# Side-chain swaps in a minibinder against ribosomal protein L7Ae

The binder covered a mostly helical surface of the 50S ribosomal protein L7Ae from Bacillota, where leucines and a phenylalanine lie among positively charged arginines and lysines.

Target sequence: MTSREQIGNLLGLACRARKTVCGDFAAVSHLKKRTVPMLFLARDGGDDNVEKYRRLAERKSIRVIDIFTKEELGRAVGKTQNVVVLLTDAGFARAIEKAMRAMDKGGN

Starting binder, 77 residues long: SEEKERLLDLLQRVALTLIQANAEARRRPDAPGAEEFSRKIDRLIREYLRLFRDVARGADPEAVRRGAAAIFRALAQ

Computed backbone of the complex, before any changes:
Amino acid sequence: MTSREQIGNLLGLACRARKTVCGDFAAVSHLKKRTVPMLFLARDGGDDNVEKYRRLAERKSIRVIDIFTKEELGRAVGKTQNVVVLLTDAGFARAIEKAMRAMDKGGN
Amino acid sequence: SEEKERLLDLLQRVALTLIQANAEARRRPDAPGAEEFSRKIDRLIREYLRLFRDVARGADPEAVRRGAAAIFRALAQ
């Protein structure tokens, strides 16, 4: 299982554990109240949405994972497409960060 | 620390095993016992998350190892 596959599957487990917030309206509402350790942003999600979430994440120091398309993110969380997924659990976030570091080493 | 790093590596292996179990459950949603297996996966995901919190809190490494072993055993049945 590649590191990229591990990251997508970890997101799917987090969704199963109800540790995700999916969709633009829900994500904005959640972030008004509290921060999250990690945000998944579709690399093909449209310029306005991508720019909005990158600025929000920068202001709140939220780690952004942008290696997936909206179709891939949708599939991970049981939808056809999804532009944004907030990950609300630090344990899943740490596991994903470990897989991201392993992928970066292999890509370097 | 080295101990915390080893526990996090152990929990990464638990996560990979749960990923495989979840994928198997999704392939055969109508198989005999599928609903019971799905409930077991949900319980084991919660135990996995508890173990992560335990490591972050500096809990006894042996307790974490016992929890991980119990997850592996439950998935092997």

All structures and binding outcomes here were computed, and none was measured. Each mutant was built on the running best, initially the starting binder, and compared with it.

1. Binder Gln12, in helix 1 against target Lys98, was changed to Asp. The mutant was a poorer predicted binder. Asp12 formed salt bridges with target Arg94 and Lys98, so the contacts did not explain the loss.

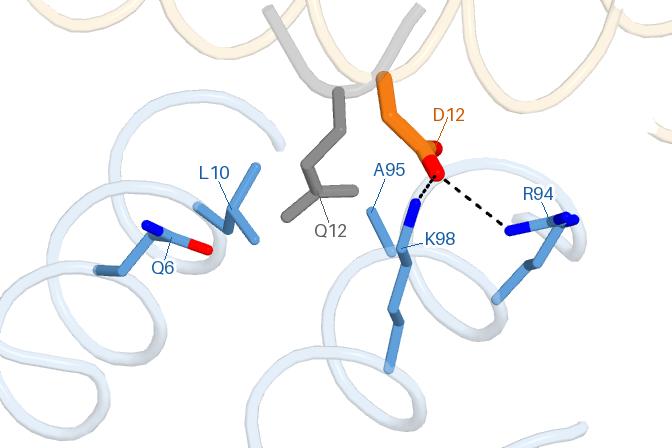
Gln12 to Asp, with the old side chain gray, the new one orange and target residues, including Arg94 and Lys98, blue. Each close-up shows one of several predicted models, with close polar atoms joined by dashes; only those that persist from model to model count as bonds in the text.

2. Arg26 to Glu replaced a helix 1 residue that grazed target Arg75. This mutant was inferior by the score. Glu26 found no lasting contact, perhaps because it was too short to reach the target.

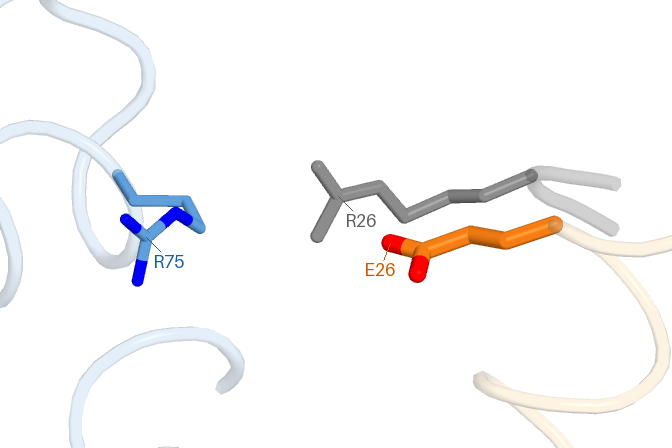
Arg26 to Glu, beside target Arg75.

3. Asn22 to Tyr came with Leu49 to Lys. In helix 1, Asn22 had touched target Leu13 and hydrogen-bonded to Arg16, while Leu49 in helix 2 had rested on target Phe92. The mutant was expected to be a far weaker binder. It could not be placed reliably on the target. Crowding by tyrosine or a charge beside a nonpolar ring could have been responsible.

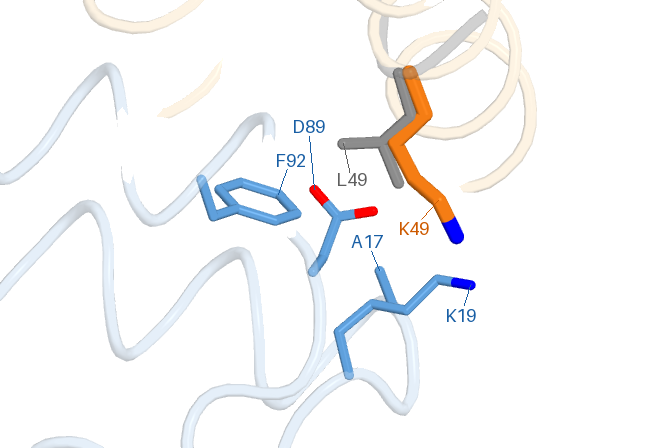
Leu49 to Lys, overlaid on the earlier pose near target Lys19 and Phe92.

4. Ala56 to Gln altered a helix 2 position with no regular target contact. The result was a better predicted binder and became the running best. Gln56 made no steady contact either, leaving the gain unexplained.

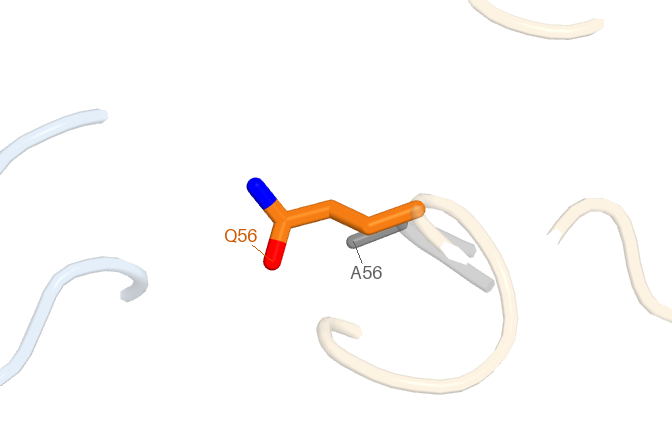
Ala56 to Gln, with no target residue near enough to draw.

5. Gln12 to Trp and Ile19 to Ala were combined in helix 1. Gln12 had touched target Ala95 and Lys98, hydrogen-bonding to the Ala95 backbone, and Ile19 had met target Met1, Asn9 and Leu10. The mutant was superior by the score, and both swaps were kept. Trp12 preserved the glutamine's contacts, while Ala19 sat against target Asn9, Leu10 and Leu13. Binder Leu16, Leu18 and Gln20 gained contacts with target Leu10, Leu13 and Met1, respectively. Alanine may have let the helix settle closer, though neither swap was tested alone.

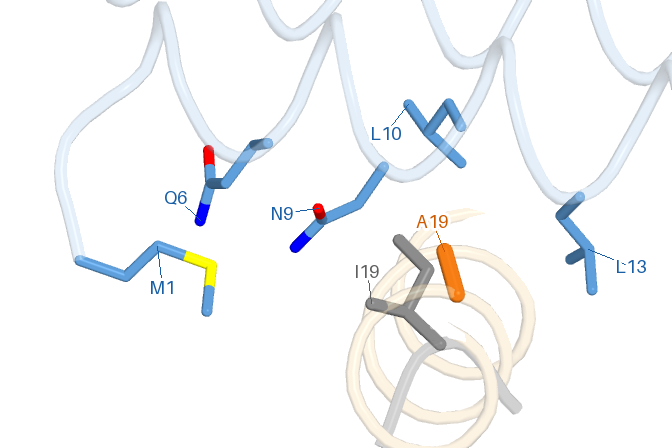
Ile19 to Ala, facing target Asn9, Leu10 and Leu13.

6. Trp12 to Asp removed the ring lying against target Ala95 and Lys98. Expected to be a stronger binder, this mutant became the running best. Asp12 touched both residues and formed salt bridges with target Arg94 and Lys98, and binder Ala23 reached target Asn9. Since aspartate had hurt in the first mutant, its value probably depended on the rest of the binder, possibly on Ala19.

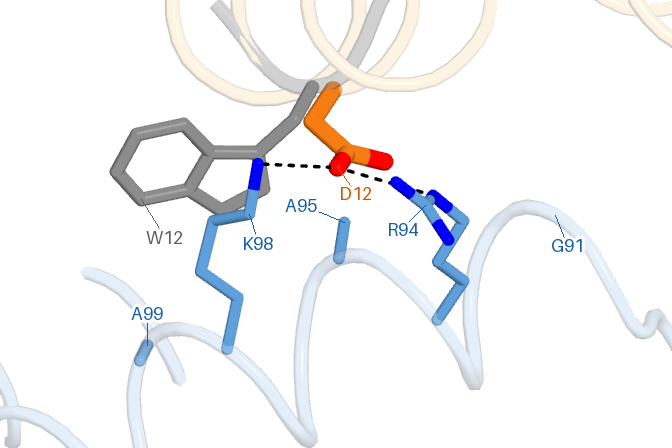
Trp12 to Asp, near target Arg94, Ala95 and Lys98.

7. Leu18 to Arg was paired with Arg26 to Lys in helix 1. Leu18 had leaned on target Leu13, and Arg26 by now hydrogen-bonded to the backbone of target Arg75 and Ala76. This was a much poorer predicted binder, with no dependable bound arrangement. A charge beside leucine or the loss of arginine's hydrogen bonds might have been the cause.

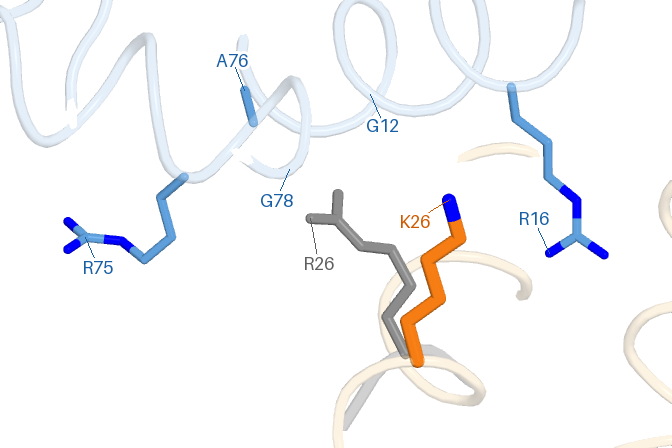
Arg26 to Lys, superimposed on the earlier pose near target Arg75 and Ala76.

8. Leu49 to Trp enlarged a helix 2 residue that now lay against target Lys19. Predicted binding was about the same, and the swap was not kept. Trp49 touched target Ala17, Lys19 and Phe92 and hydrogen-bonded to Asp89. Binder Ile45 lost contact with target Arg16, however, which may have offset the gains.

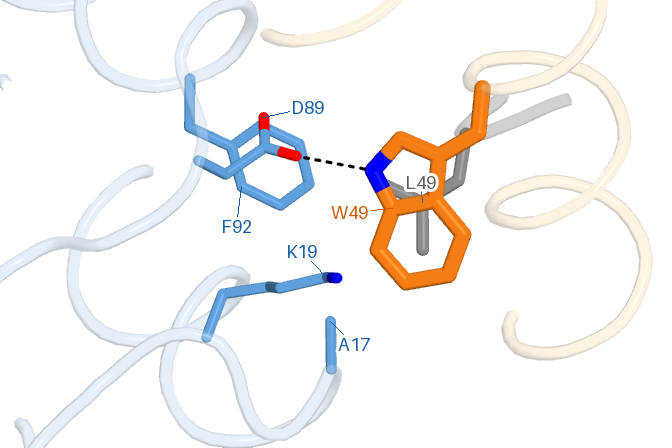
Leu49 to Trp, among target Ala17, Lys19, Asp89 and Phe92.

9. Arg26 to Trp replaced the side chain bonded to the backbone of target Arg75 and Ala76. The mutant was comparable by the score, so Arg26 stayed. Trp26 rested on target Gly78, perhaps making up in packing for the lost hydrogen bonds.

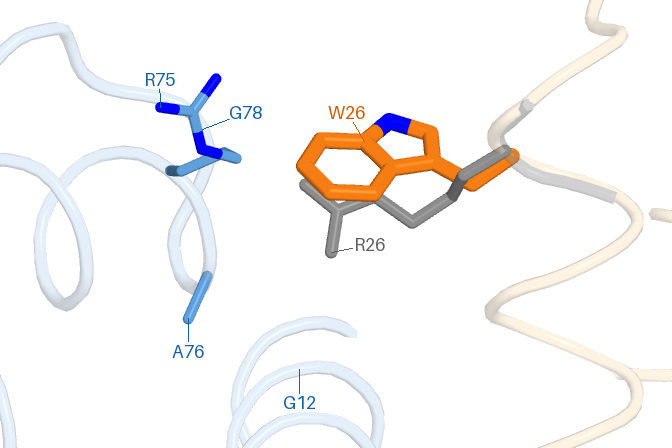
Arg26 to Trp, near target Arg75, Ala76 and Gly78.

10. Ala19 to Asn accompanied Phe52 to Arg. Ala19 had nestled against target Asn9, Leu10 and Leu13, and Phe52 in helix 2 had covered target Ala90 and Gly91. The pair was far inferior by the score. Asn19 hydrogen-bonded to the backbone of target Gln6 and Leu10 but lost Leu13, while Arg52 formed a salt bridge with target Asp89 but lost Ala90. The polar bonds apparently could not replace nonpolar packing, though either swap could have done the damage.

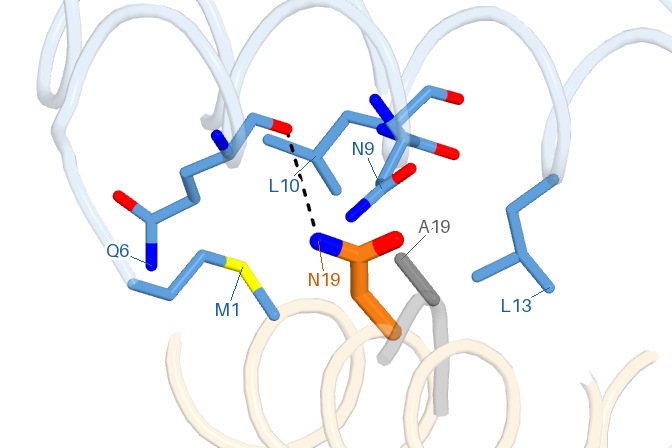
Ala19 to Asn, beside target Gln6, Asn9, Leu10 and Leu13.

11. Ile41 to Gln changed a helix 2 residue lying along target Arg16. Expected binding hardly moved, and Ile41 was retained. Gln41 only brushed the arginine, whose bonds to binder Asn22, Ser38 and Asp42 probably mattered more.

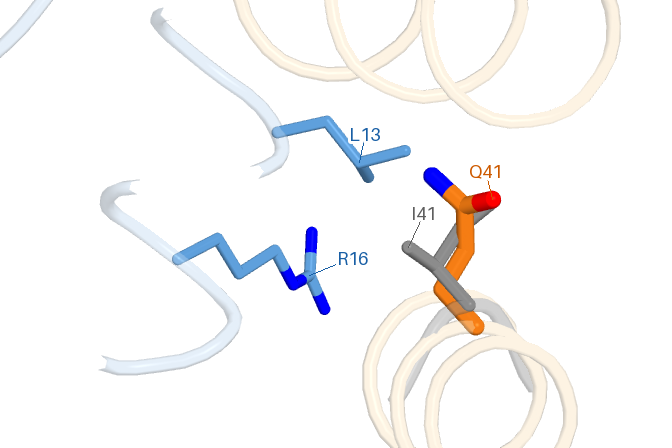
Ile41 to Gln, with target Leu13 and Arg16.

12. Asp9 to Ala and Asp12 to Glu altered two helix 1 residues that each formed salt bridges with target Arg94 and Lys98. The mutant was a similar predicted binder and was set aside. Ala9 scarcely reached Lys98, but Glu12 kept both bridges, suggesting that the charge at binder position 9 was dispensable.

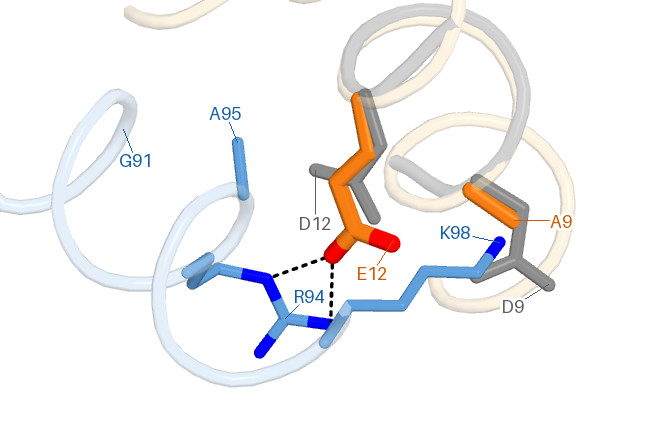
Asp9 to Ala and Asp12 to Glu, facing target Arg94 and Lys98.

13. Asp9 to Leu, made alone, removed one acidic partner of target Arg94 and Lys98. By the score it roughly matched the running best, which stood. Leu9 lay against Lys98, and that packing may have compensated for lost charge pairs, including the one between binder Asp12 and this lysine.

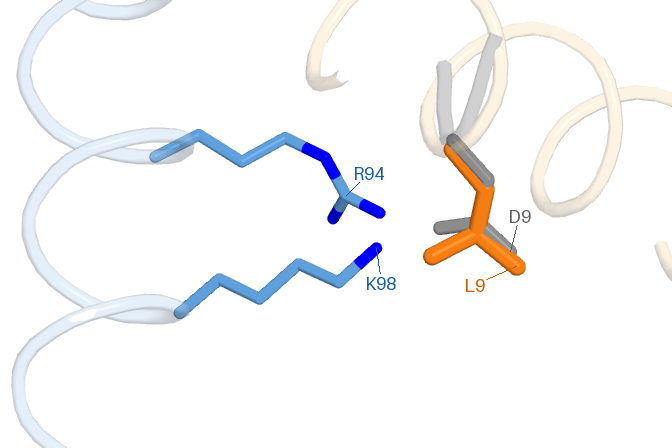
Asp9 to Leu, beside target Arg94 and Lys98.

14. Glu5 to Asp was combined with Asp12 to Thr. Both helix 1 acids had paired with target Arg94, and Asp12 also with Lys98. The mutant was expected to bind about as strongly, and neither swap was carried forward. Asp5 only skimmed Arg94, and Thr12 touched target Ala95. The remaining binder Asp9 may have supplied enough negative charge.

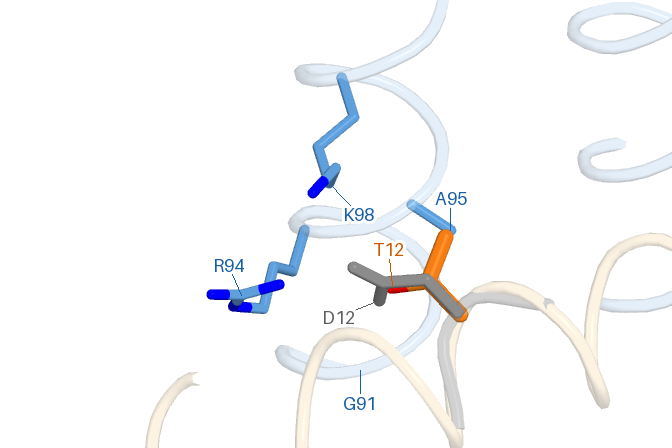
Asp12 to Thr, near target Arg94, Ala95 and Lys98.

15. Arg57 to Asp reversed a helix 2 charge that had no consistent target contact. Predicted binding was essentially unchanged, and Arg57 remained. Asp57 also lacked a target partner, which likely explained the indifference.

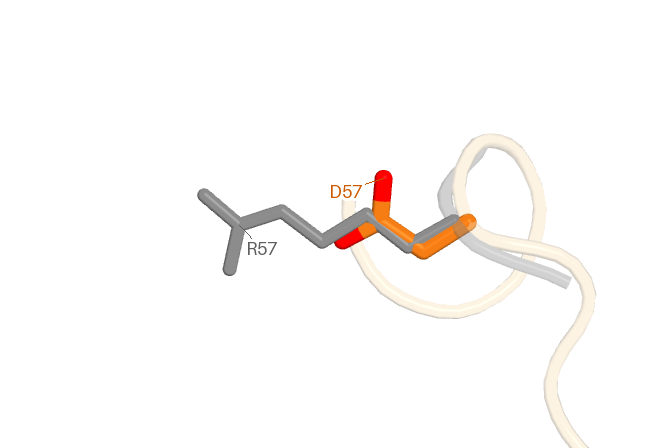
Arg57 to Asp, with no target residue in drawing range.

16. Ala19 to Arg and Gln20 to Leu changed neighbors in helix 1. Ala19 had touched target Asn9, Leu10 and Leu13, and Gln20 had touched target Met1. A much weaker binder was expected. The binder shifted, with Arg19 meeting target Asn9 and Gly12 and hydrogen-bonding to the Ala76 backbone. Leu20 held no contact, and binder Glu5, Leu8 and Asp9 lost their interactions with target Arg94. Arginine was plausibly too bulky for the site, although its effect was not isolated.

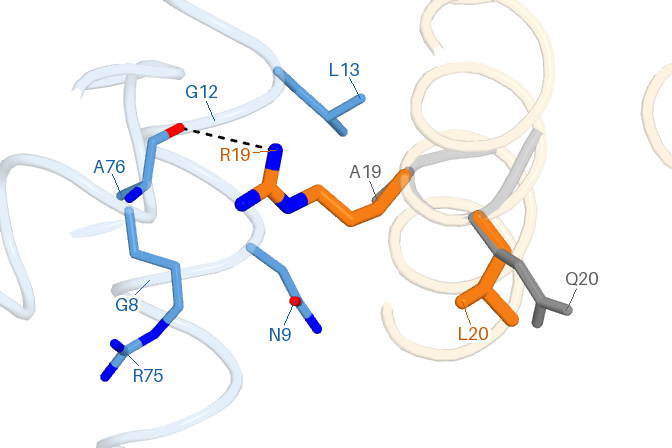
Ala19 to Arg and Gln20 to Leu, with the old binder overlaid on the new pose near target Asn9, Gly12 and Ala76.

17. Gln20 to Ser shortened the side chain resting on target Met1. This was an equivalent predicted binder, so Gln20 stayed. Ser20 made only glancing contact with target Met1 and Asn9, implying that the glutamine's packing had contributed little.

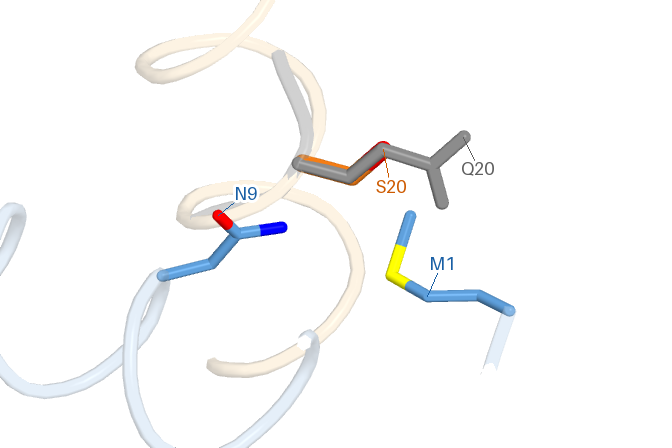
Gln20 to Ser, near target Met1 and Asn9.

18. Ala15 to Leu in helix 1 came with Phe52 to Trp in helix 2. Ala15 had lightly touched target Leu10, Leu13 and Ala95, while Phe52 had covered target Ala90 and Gly91. The mutant was about level by the score and was not adopted. Leu15 pressed against target Leu10, Leu13 and Phe92, and Trp52 added target Arg94. Binder Tyr48 lost its hydrogen bond to target Gly91 and its contact with Phe92, possibly canceling the benefit.

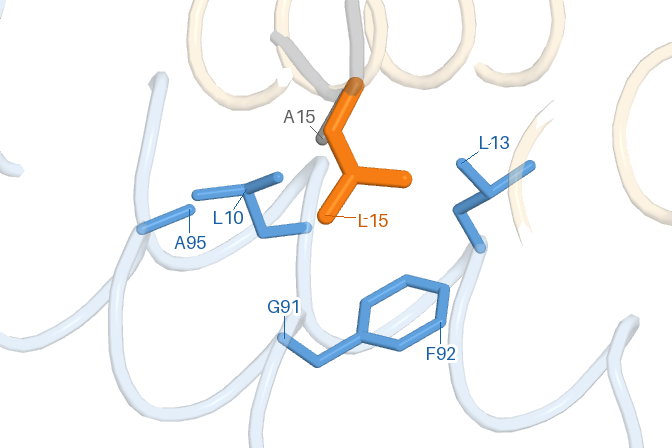
Ala15 to Leu, among target Leu10, Leu13 and Phe92.

The overall best was mutant 6, carrying Gln12 to Asp, Ile19 to Ala and Ala56 to Gln. It was a far better predicted binder than the start, with a confidently modelled interface.

Final sequence: SEEKERLLDLLDRVALTLAQANAEARRRPDAPGAEEFSRKIDRLIREYLRLFRDVQRGADPEAVRRGAAAIFRALAQ

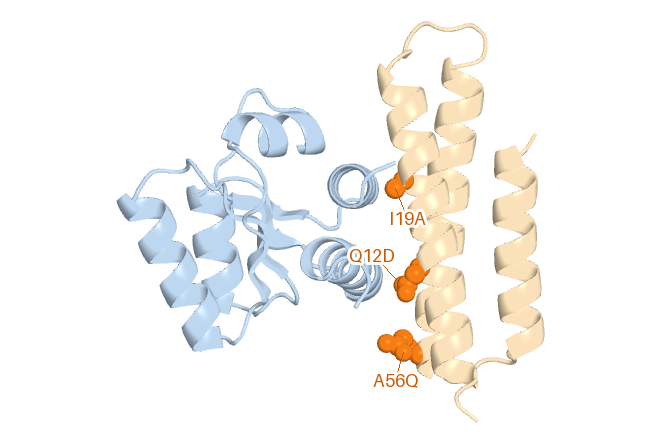
The final complex, with the target pale blue, the binder pale orange and side chains that differ from the start as orange spheres.

Against this target, the predictions favored a small residue at binder position 19, with Leu16 and Leu18 nearby, over target Leu10 and Leu13. Acids at binder positions 5, 9 and 12 faced target Arg94 and Lys98, though not all were needed at once, and Asp12 helped only with Ala19 and Gln56 present. Binder Asn22, Ser38 and Asp42 gave target Arg16 polar partners, while nonpolar Ile45 and Leu49 and aromatic Tyr48 and Phe52 supplied packing from helix 2. Binder position 26 accepted Arg or Trp, but Glu was disfavored.

Extra bulk at binder positions 15, 49 and 52 brought no predicted gain. Above all, the predictions favored keeping positive charges out of nonpolar binder positions 18, 19, 49 and 52: every large loss included one, although always alongside a second swap.